Mutational analysis of an antibody Fv designed against a DUF3224 protein

The target is a DUF3224 domain-containing protein from Pseudomonadota, and the sequence used may be a single domain of it. The site consists mainly of β-strands, with adjoining loops and a short helical segment.

Target sequence: MSDKKPLVATGEFLVTLSAPEAVLHEGAPTSGRHTLSKTYQGGLQGRASGEMLSAGQPQNGQASYVAIESFTGSLGGQTGGFSLAHFGEMDNGSEILKVNIVPGSGDGELTGIRGHLQIRRDAGKHFYTLTYWII

Starting Fv: VH: QVQLKQSGPGLVQPSQSLSITCTVSGFTRVPYEVHWVRQSPGKGLEWLGVISSYGNTAYNTPFTSRLSINKDNSKSQVFFKMNSLQSNDTAIYYCAREQNLGLIYLEYWGQGTLVTVSA VL: DILLTQSPVILSVSPGERVSFSCRASQSIEGHLHWYQQRTNGSPRLLIKYAEALDDGIPSRFSGSGSGTDFTLSINSVESEDIADYYCQQIRDLPWTFGAGTKLELK

A model of the two together, with the target as the first chain:
């Protein structure tokens, strides 16, 4: 447990968002709710779906979002699923993105999975690096 | 508000090179990619390539041997160069970018540069 | 490359009519489709993202639907300012590709 080295899976994903449902509060900043859908390829192979909430002015570089997505498919030949929790923030060129496996969300052969996902956008594609271990 | 302004020549002789500069202004502090799309009577809208925030490029296959996209981040400029132009390269050339890197959609477009390759 | 086929080539309508634009992909692109408007002498203007999400500032008379291979852009009550060419674009796979467009004109 304490000596386990994390495993690494890499690949690409495609993502879509639904038409937004406005979250309206009189006098409050604009916010929105979306469903998201992903297809993972590479070390992860499968699909994910989830919900995203966002707020701010992304056209001005000032915004945040949170999301939960749930994956089902395979990882390194092991079949199962797990959920990812997102926190993303941008503020005038500064960016934070944390994407963690929800503890306890693993099922099937992925029961006990822990880890985090890094996302990188490059030349028209989304890439990921999943760093994970199984307790 | 983000604006993309294009410069460059309108008339090009056959077999010569085309160079277009796309200057990005407004909210440039957000990382972005710049795509190039042209529009011609014969082929309509045609995606040509992209330069990423890291400076990496991807080109549409027919153009890989003669297209080069570069940038100067200090000036918020992207440079499009295409060699060996022929008459069927006559088109309006656009630069475009997304709002941010979270999703892929071309929100902001330049005004276009009409390029005519003389016969 | 993924081929997008738009139909019809020309739509001729009267003001106030409902109109629909068709885009068909040569293979499934799921929801990875955008719609653009282009007025005469203008640059493309993003209308619809991911098949169904209106871009900011787009009038609510515009809507998009579809998934997989068959997609529809609709205007529920055409206004004179809607006279333009309309294009679909897929972003499922590089190279990104566009349809040939549908011209909307008034009778």
């Amino acid at each position: 447990m304490s000596d386990k080295k994390p495993l690494v899976a890499t690949g690409e994903f495609l993502v879509t968002l639904s038409a937004p449902e406005a979250v309206l509060h009189e006098g409050a900043p604009t916010s929105g709710r979306h469903t998201l859908s992903k297809t993972y390829q590479g070390g992860l192979q499968g699909r994910a779906s989830g919900e995203m909430l966002s707020a701010g002015q992304p056209q001005n570089g000032q915004a945040s979002y949170v999301a939960i997505e749930s994956f089902t498919g395979s990882l390194g030949g092991q079949t199962g699923g797990f959920s990812l929790a997102h926190f993303g923030e941008m503020d005038n060129g500064s960016e934070i993105l944390k994407v963690n496996i929800v503890p306890g969300s693993g099922d099937g052969e992925l029961t006990g999975i822990r880890g985090h996902l890094q996302i990188r956008r490059d030349a028209g594609k989304h890439f990921y690096t999943l760093t994970y271990w199984i307790i | 508000q983000v604006q993309l302004k294009q410069s460059g020549p309108g008339l090009v002789q056959p077999s010569q090179s085309l160079s277009i500069t796309c200057t990005v202004s407004g909210f440039t502090r957000v990382p972005y990619e710049v795509h190039w799309v042209r529009q011609s009577p014969g082929k309509g809208l045609e995606w040509l390539g992209v330069i990423s925030s890291y400076g990496n490029t991807a080109y549409n296959t027919p153009f890989t041997s003669r297209l080069s996209i570069n940038k100067d981040n200090s000036k918020s400029q992207v440079f499009f160069k295409m060699n060996s132009l022929q008459s069927n390269d006559t088109a309006i050339y656009y630069c475009a970018r997304e709002q941010n890197l979270g999703l892929i959609y071309l929100e902001y477009w330049g005004q276009g540069t009409l390029v005519t390759v003389s016969a | 490359d993924i081929l997008l086929t738009q139909s019809p080539v020309i739509l001729s309508v009267s003001p106030g009519e409902r109109v629909s634009f068709s885009c068909r992909a040569s293979q499934s692109i799921e929801g990875h489709l955008h719609w653009y408007q282009q007025r005469t002498n203008g640059s493309p203007r993003l209308l619809i993202k991911y098949a169904e999400a209106l871009d900011d500032g787009i009038p609510s008379r515009f809507s998009g639907s579809g998934s997989g291979t068959d997609f529809t852009l609709s205007i529920n009550s055409v206004e004179s300012e809607d006279i333009a060419d309309y294009y679909c674009q897929q972003i499922r796979d590089l190279p990104w590709t566009f349809g040939a467009g549908t011209k909307l004109e008034l009778k």

All structures and changes in binding described here come from computation, and none has been measured. Binder residues carry the prefix H: (heavy chain) or L: (light chain), while target residues have none. Numbering is sequential along each chain and follows no antibody scheme. Each variant is made from, and compared with, the current lead, initially the starting Fv.

1. H:E33A/H:I104L alters two neighbours of Arg121. H:Glu33 in CDR-H1 forms a salt bridge with it and hydrogen bonds to the backbone of Ala123 and Gly124, while H:Ile104 in CDR-H3 lies against Arg121 and His126. The variant underperforms severely in silico and cannot be placed reliably on the target. Alanine cannot make the glutamate's polar bonds, a plausible cause, although the leucine may contribute.

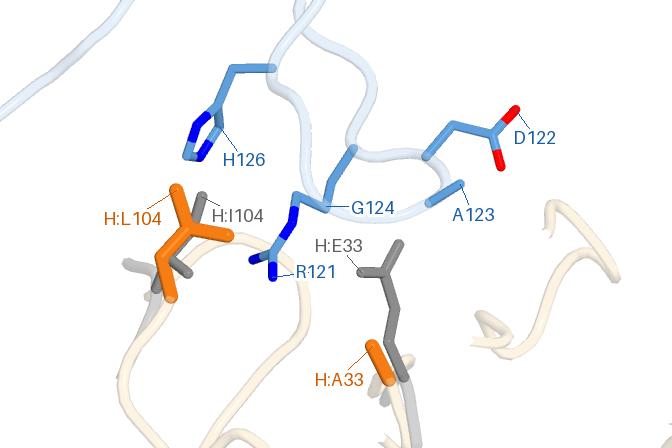
H:E33A/H:I104L overlaid on the earlier pose near Arg121, Ala123 and His126, with old side chains gray, new ones orange and target residues blue. Here and below, any dashes link polar atoms that lie close in one sampled model; the text follows the consensus of the predictions, so the two can differ.

2. In H:F27M/H:V50I, the CDR-H1 phenylalanine being replaced rests on Asn60, and the CDR-H2 valine on Ala123. These mutations are expected to reduce affinity greatly. No dependable complex emerges, so contacts cannot show whether the missing ring or the added bulk is responsible.

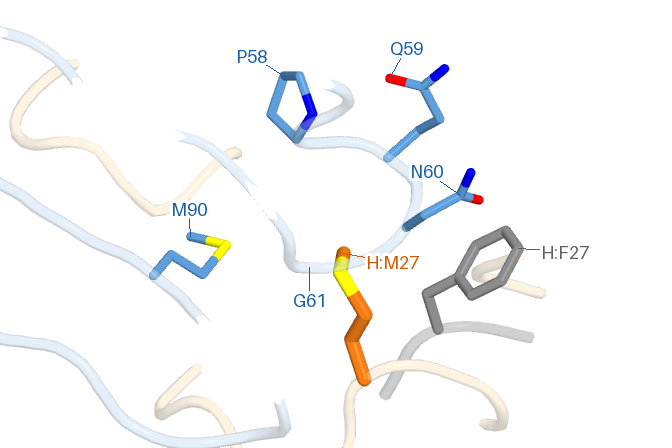
H:F27M beside Gln59, Asn60 and Gly61.

3. H:L103I/L:L94Y changes a CDR-H3 leucine that contacts Val15 and Leu17 and hydrogen bonds through its backbone to Arg121, along with a CDR-L3 leucine on Lys125. A large reduction in affinity is expected, and the binding geometry is uncertain. Isoleucine's branching near the backbone or tyrosine's size may fit poorly.

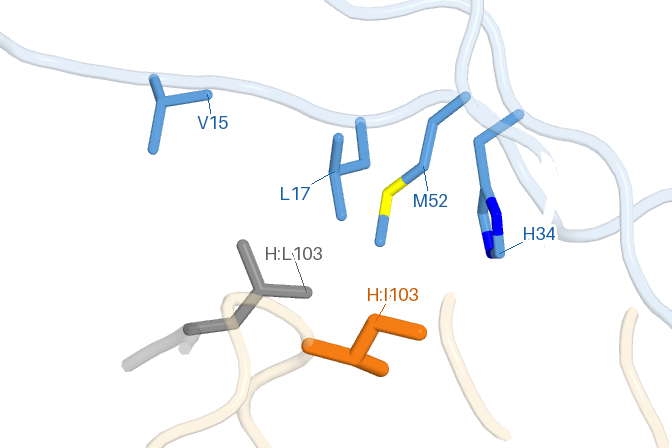
H:L103I with Val15, Leu17, His34 and Met52.

4. H:L101F/L:H32E replaces a CDR-H3 leucine touching Arg121 and a CDR-L1 histidine lying along Leu14, Val15 and Thr16. The variant outperforms the starting Fv in silico and becomes the current lead. The Fv shifts, and H:Phe101 settles on Ala63, Ser64, Tyr65, Gly88, Glu89 and Met90, a strand surface whose small and hydrophobic side chains probably suit a broad ring. L:Glu32 stays on Thr16 and hydrogen bonds to the Leu17 backbone. Elsewhere, H:Leu103 moves onto His34 and Met52, and H:Glu33 loses its salt bridge. Either mutation, or both, could account for the gain.

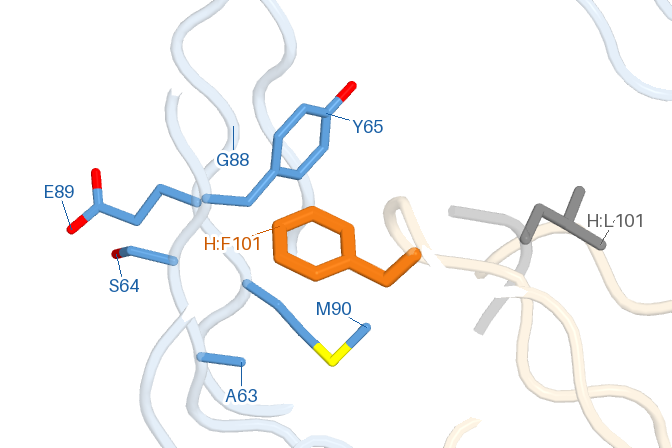
H:L101F near Ala63, Tyr65, Gly88 and Met90, with the old binder overlaid on the new pose.

5. H:Y54F/L:Y50N exchanges two tyrosines, one in CDR-H2 against Arg120 and Asp122, the other in CDR-L2 against Leu17 and His34. In silico, the pair underperforms by a wide margin, yielding no trustworthy placement. Asparagine probably cannot cover the surface that the light-chain ring does, but loss of the heavy-chain hydroxyl may also matter.

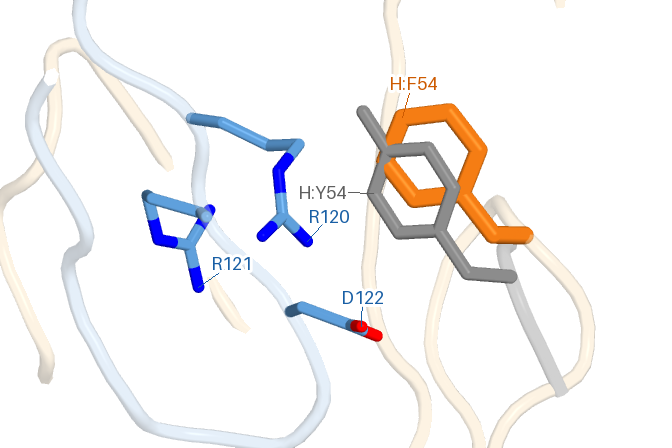
H:Y54F beside Arg120, Arg121 and Asp122.

6. H:L103E/L:E52S mutates the leucine now on His34 and Met52 and a CDR-L2 glutamate next to Ala19. The combination is expected to enhance affinity and is carried forward in the current lead. H:Glu103 hydrogen bonds to His34 and L:Ser52 to the Pro20 backbone, although a bond between L:Arg92 and Thr16 disappears. Both new side chains find polar partners where the old ones only packed, which may explain their joint benefit.

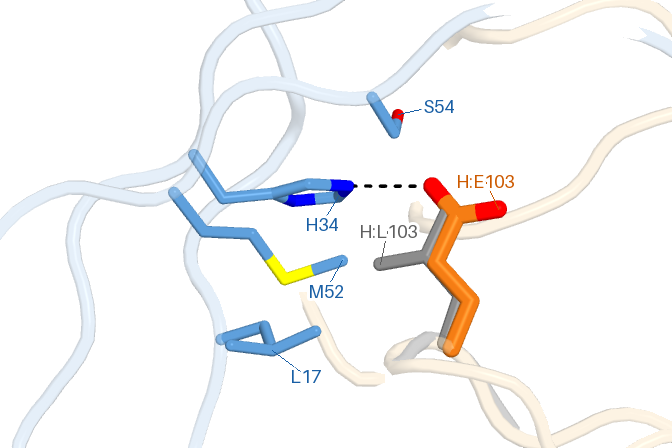
H:L103E with Leu17, His34, Met52 and Ser54.

7. H:E107D/H:Y108F trims two residues at the end of CDR-H3, both touching Gln59. Predicted affinity is essentially unchanged, and the current lead is kept. Both replacements still reach Gln59, suggesting that this contact tolerates a shorter acid and a ring without a hydroxyl.

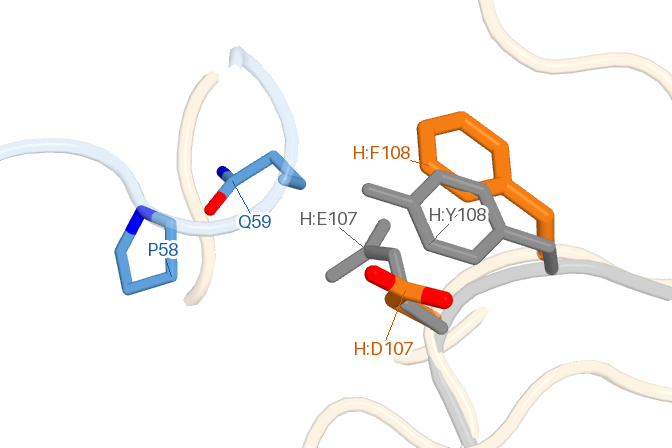
H:E107D/H:Y108F next to Pro58 and Gln59.

8. H:S52N/H:T57R falls within CDR-H2, where the serine hydrogen bonds to Asp122 and the threonine only grazes Ala123. The variant greatly underperforms the current lead in silico. Its position on the target is unresolved, but asparagine may be too long to reproduce the serine's bond, or arginine too bulky beside the target loop.

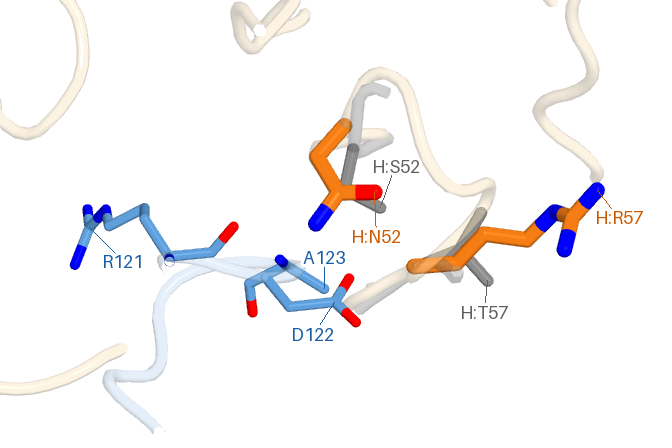
H:S52N/H:T57R overlaid on the earlier pose near Arg121, Asp122 and Ala123.

9. H:Y54H/L:I29L replaces the tyrosine on Arg120 and Asp122 and a CDR-L1 isoleucine with no consistent target contact. The variant performs about as well as the current lead in silico and is not adopted. H:His54 retains Arg120 but not Asp122, and L:Leu29 merely brushes Thr16. A smaller polar ring thus appears adequate beside Arg120.

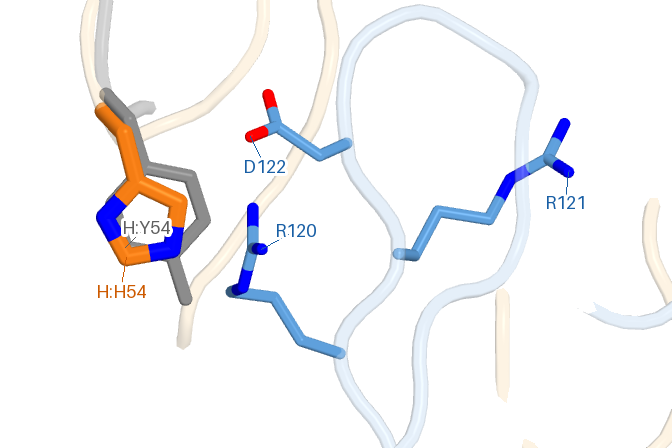
H:Y54H with Arg120, Arg121 and Asp122.

10. H:F101L/L:E32D restores leucine where phenylalanine covers the patch around Tyr65, and shortens the glutamate bonded to the Leu17 backbone. Affinity is expected to fall sharply. H:Leu101 reaches Ala63, Tyr65 and Met90 but not Ser64, Gly88 or Glu89, and L:Asp32 hydrogen bonds to Thr16 instead of Leu17. Reduced reach is a likely explanation, though the two effects cannot be separated.

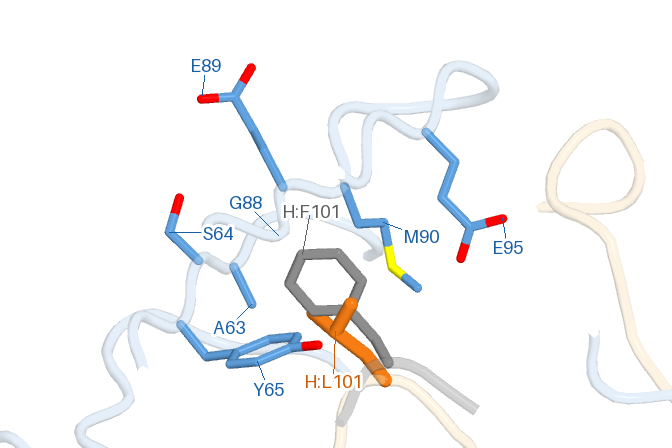
H:F101L against Ala63, Ser64, Tyr65, Gly88, Glu89 and Met90.

11. H:E107S/L:E32F removes two acids, the first on Gln59 and the second on Thr16 and the Leu17 backbone. This variant underperforms heavily in silico, with no well-defined binding mode. A phenylalanine side chain cannot hydrogen bond to Leu17 and may crowd the strand, while the serine's contribution is unknown.

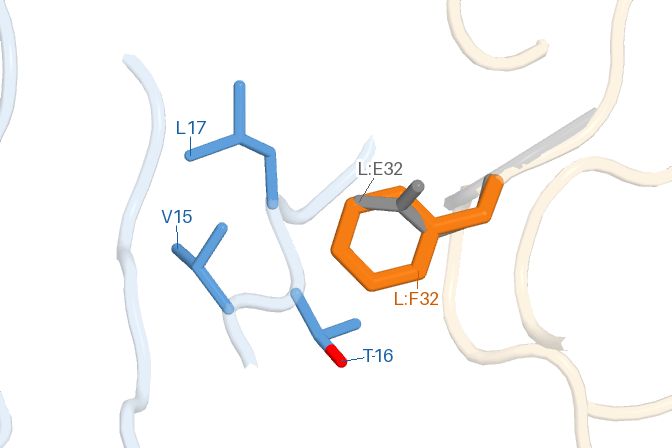
L:E32F overlaid on the earlier pose along Val15, Thr16 and Leu17.

12. H:S52K/L:A51I enlarges the serine bonded to Asp122 and a CDR-L2 alanine in marginal contact with Ala19. The mutations are expected to reduce affinity substantially, and the modelled complex is unreliable. Although lysine could in principle pair with Asp122, both larger replacements for H:Ser52 have fared poorly. This suggests limited room, with the caveat that each comes with another mutation.

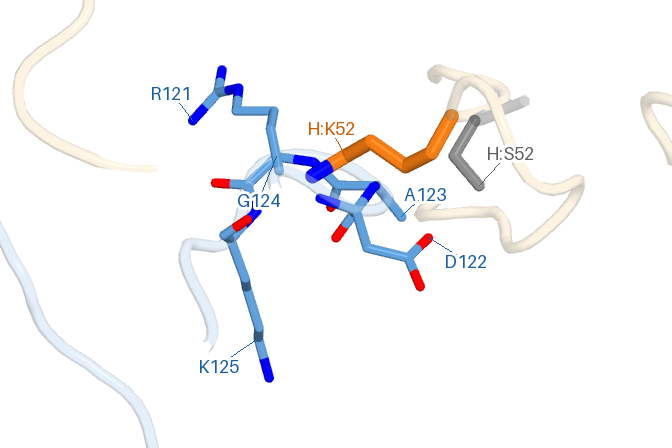
H:S52K overlaid on the earlier pose near Asp122, Ala123 and Lys125.

13. H:E33Y/H:Q99D substitutes the glutamate that now hydrogen bonds to the backbone of Asp122, Ala123 and Gly124, and a CDR-H3 glutamine on Pro58. Severe underperformance follows in silico, without a credible bound structure. Tyrosine removes a like charge near Asp122, but losing the carboxylate's hold on the backbone probably outweighs that relief. The new aspartate may add to the cost.

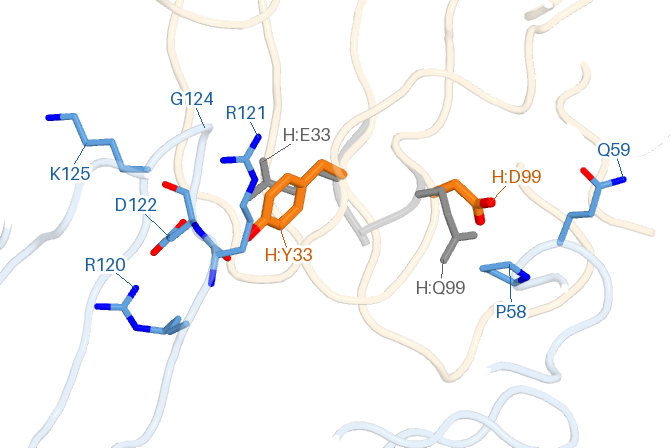
H:E33Y/H:Q99D overlaid on the earlier pose near Pro58, Arg121, Asp122 and Gly124.

14. H:E103A/H:E107D shortens two CDR-H3 glutamates, one bonded to His34 and one resting on Gln59. The variant is expected to reduce affinity. H:Ala103 lacks the His34 bond and only skims Leu17 and Met52, whereas H:Asp107 stays on Gln59. Because H:E107D is tolerated in variant 7, the alanine is the likelier cause.

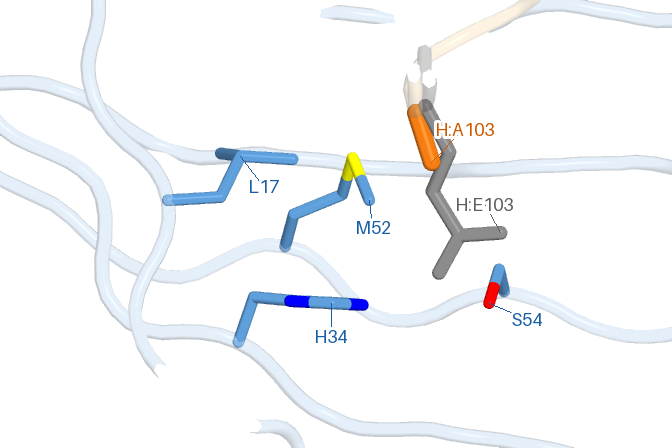
H:E103A with Leu17, His34 and Met52.

15. H:N100D/H:G102I alters the residues flanking H:Phe101: an asparagine against Arg121 and a glycine in faint contact with Leu17, Met52 and Tyr65. It underperforms the current lead in silico. H:Asp100 lies on Pro58 instead of Arg121, and H:Ile102 meets Met52 and Tyr65. H:Glu33 regains its salt bridge but loses its bond to the Asp122 backbone, and CDR-H1 contacts with Gly93 and Glu95 disappear. The added bulk may displace neighbouring loops, although these mixed changes give no clear explanation.

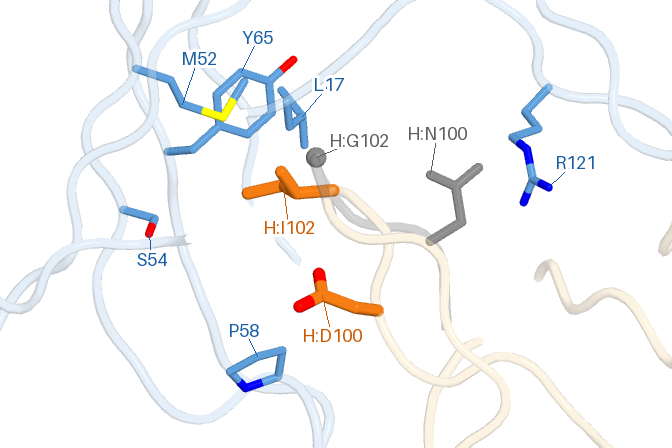
H:N100D/H:G102I among Met52, Pro58, Tyr65 and Arg121.

The best design overall is variant 6, which carries H:L101F/H:L103E/L:H32E/L:E52S. It far outperforms the starting Fv in silico, and its interface is predicted with confidence.

Final Fv: VH: QVQLKQSGPGLVQPSQSLSITCTVSGFTRVPYEVHWVRQSPGKGLEWLGVISSYGNTAYNTPFTSRLSINKDNSKSQVFFKMNSLQSNDTAIYYCAREQNFGEIYLEYWGQGTLVTVSA VL: DILLTQSPVILSVSPGERVSFSCRASQSIEGELHWYQQRTNGSPRLLIKYASALDDGIPSRFSGSGSGTDFTLSINSVESEDIADYYCQQIRDLPWTFGAGTKLELK

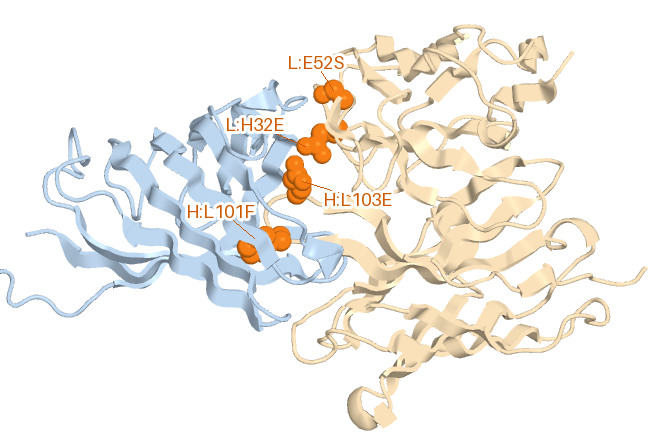
The final complex, with the target pale blue, the binder pale orange and side chains that differ from the start shown as orange spheres.

Because mutations come in pairs, preferences at single positions are inferences. The predictions favor an aromatic ring at H:101 over the patch around Tyr65 and Met90, and a hydrogen-bonding side chain such as glutamate at H:103, facing His34. In the light chain they favor bonds to the target backbone, from glutamate at L:32 to Leu17 and from serine at L:52 to Pro20, with L:Tyr50 kept against Leu17 and His34. The stretch from Arg121 to Gly124 is best met by H:Glu33 on its backbone and a small polar residue at H:52 on Asp122. H:Asn56 and H:Glu98 also bond to this stretch but are untested.

Conservative changes appear tolerated at H:107 and H:108, as does histidine at H:54. The predictions disfavor variants that remove the acid at H:33, enlarge H:52 or H:102, give up the rings at H:27, H:101 or L:50, cut H:103 back to alanine, or place a shorter acid or an aromatic ring at L:32.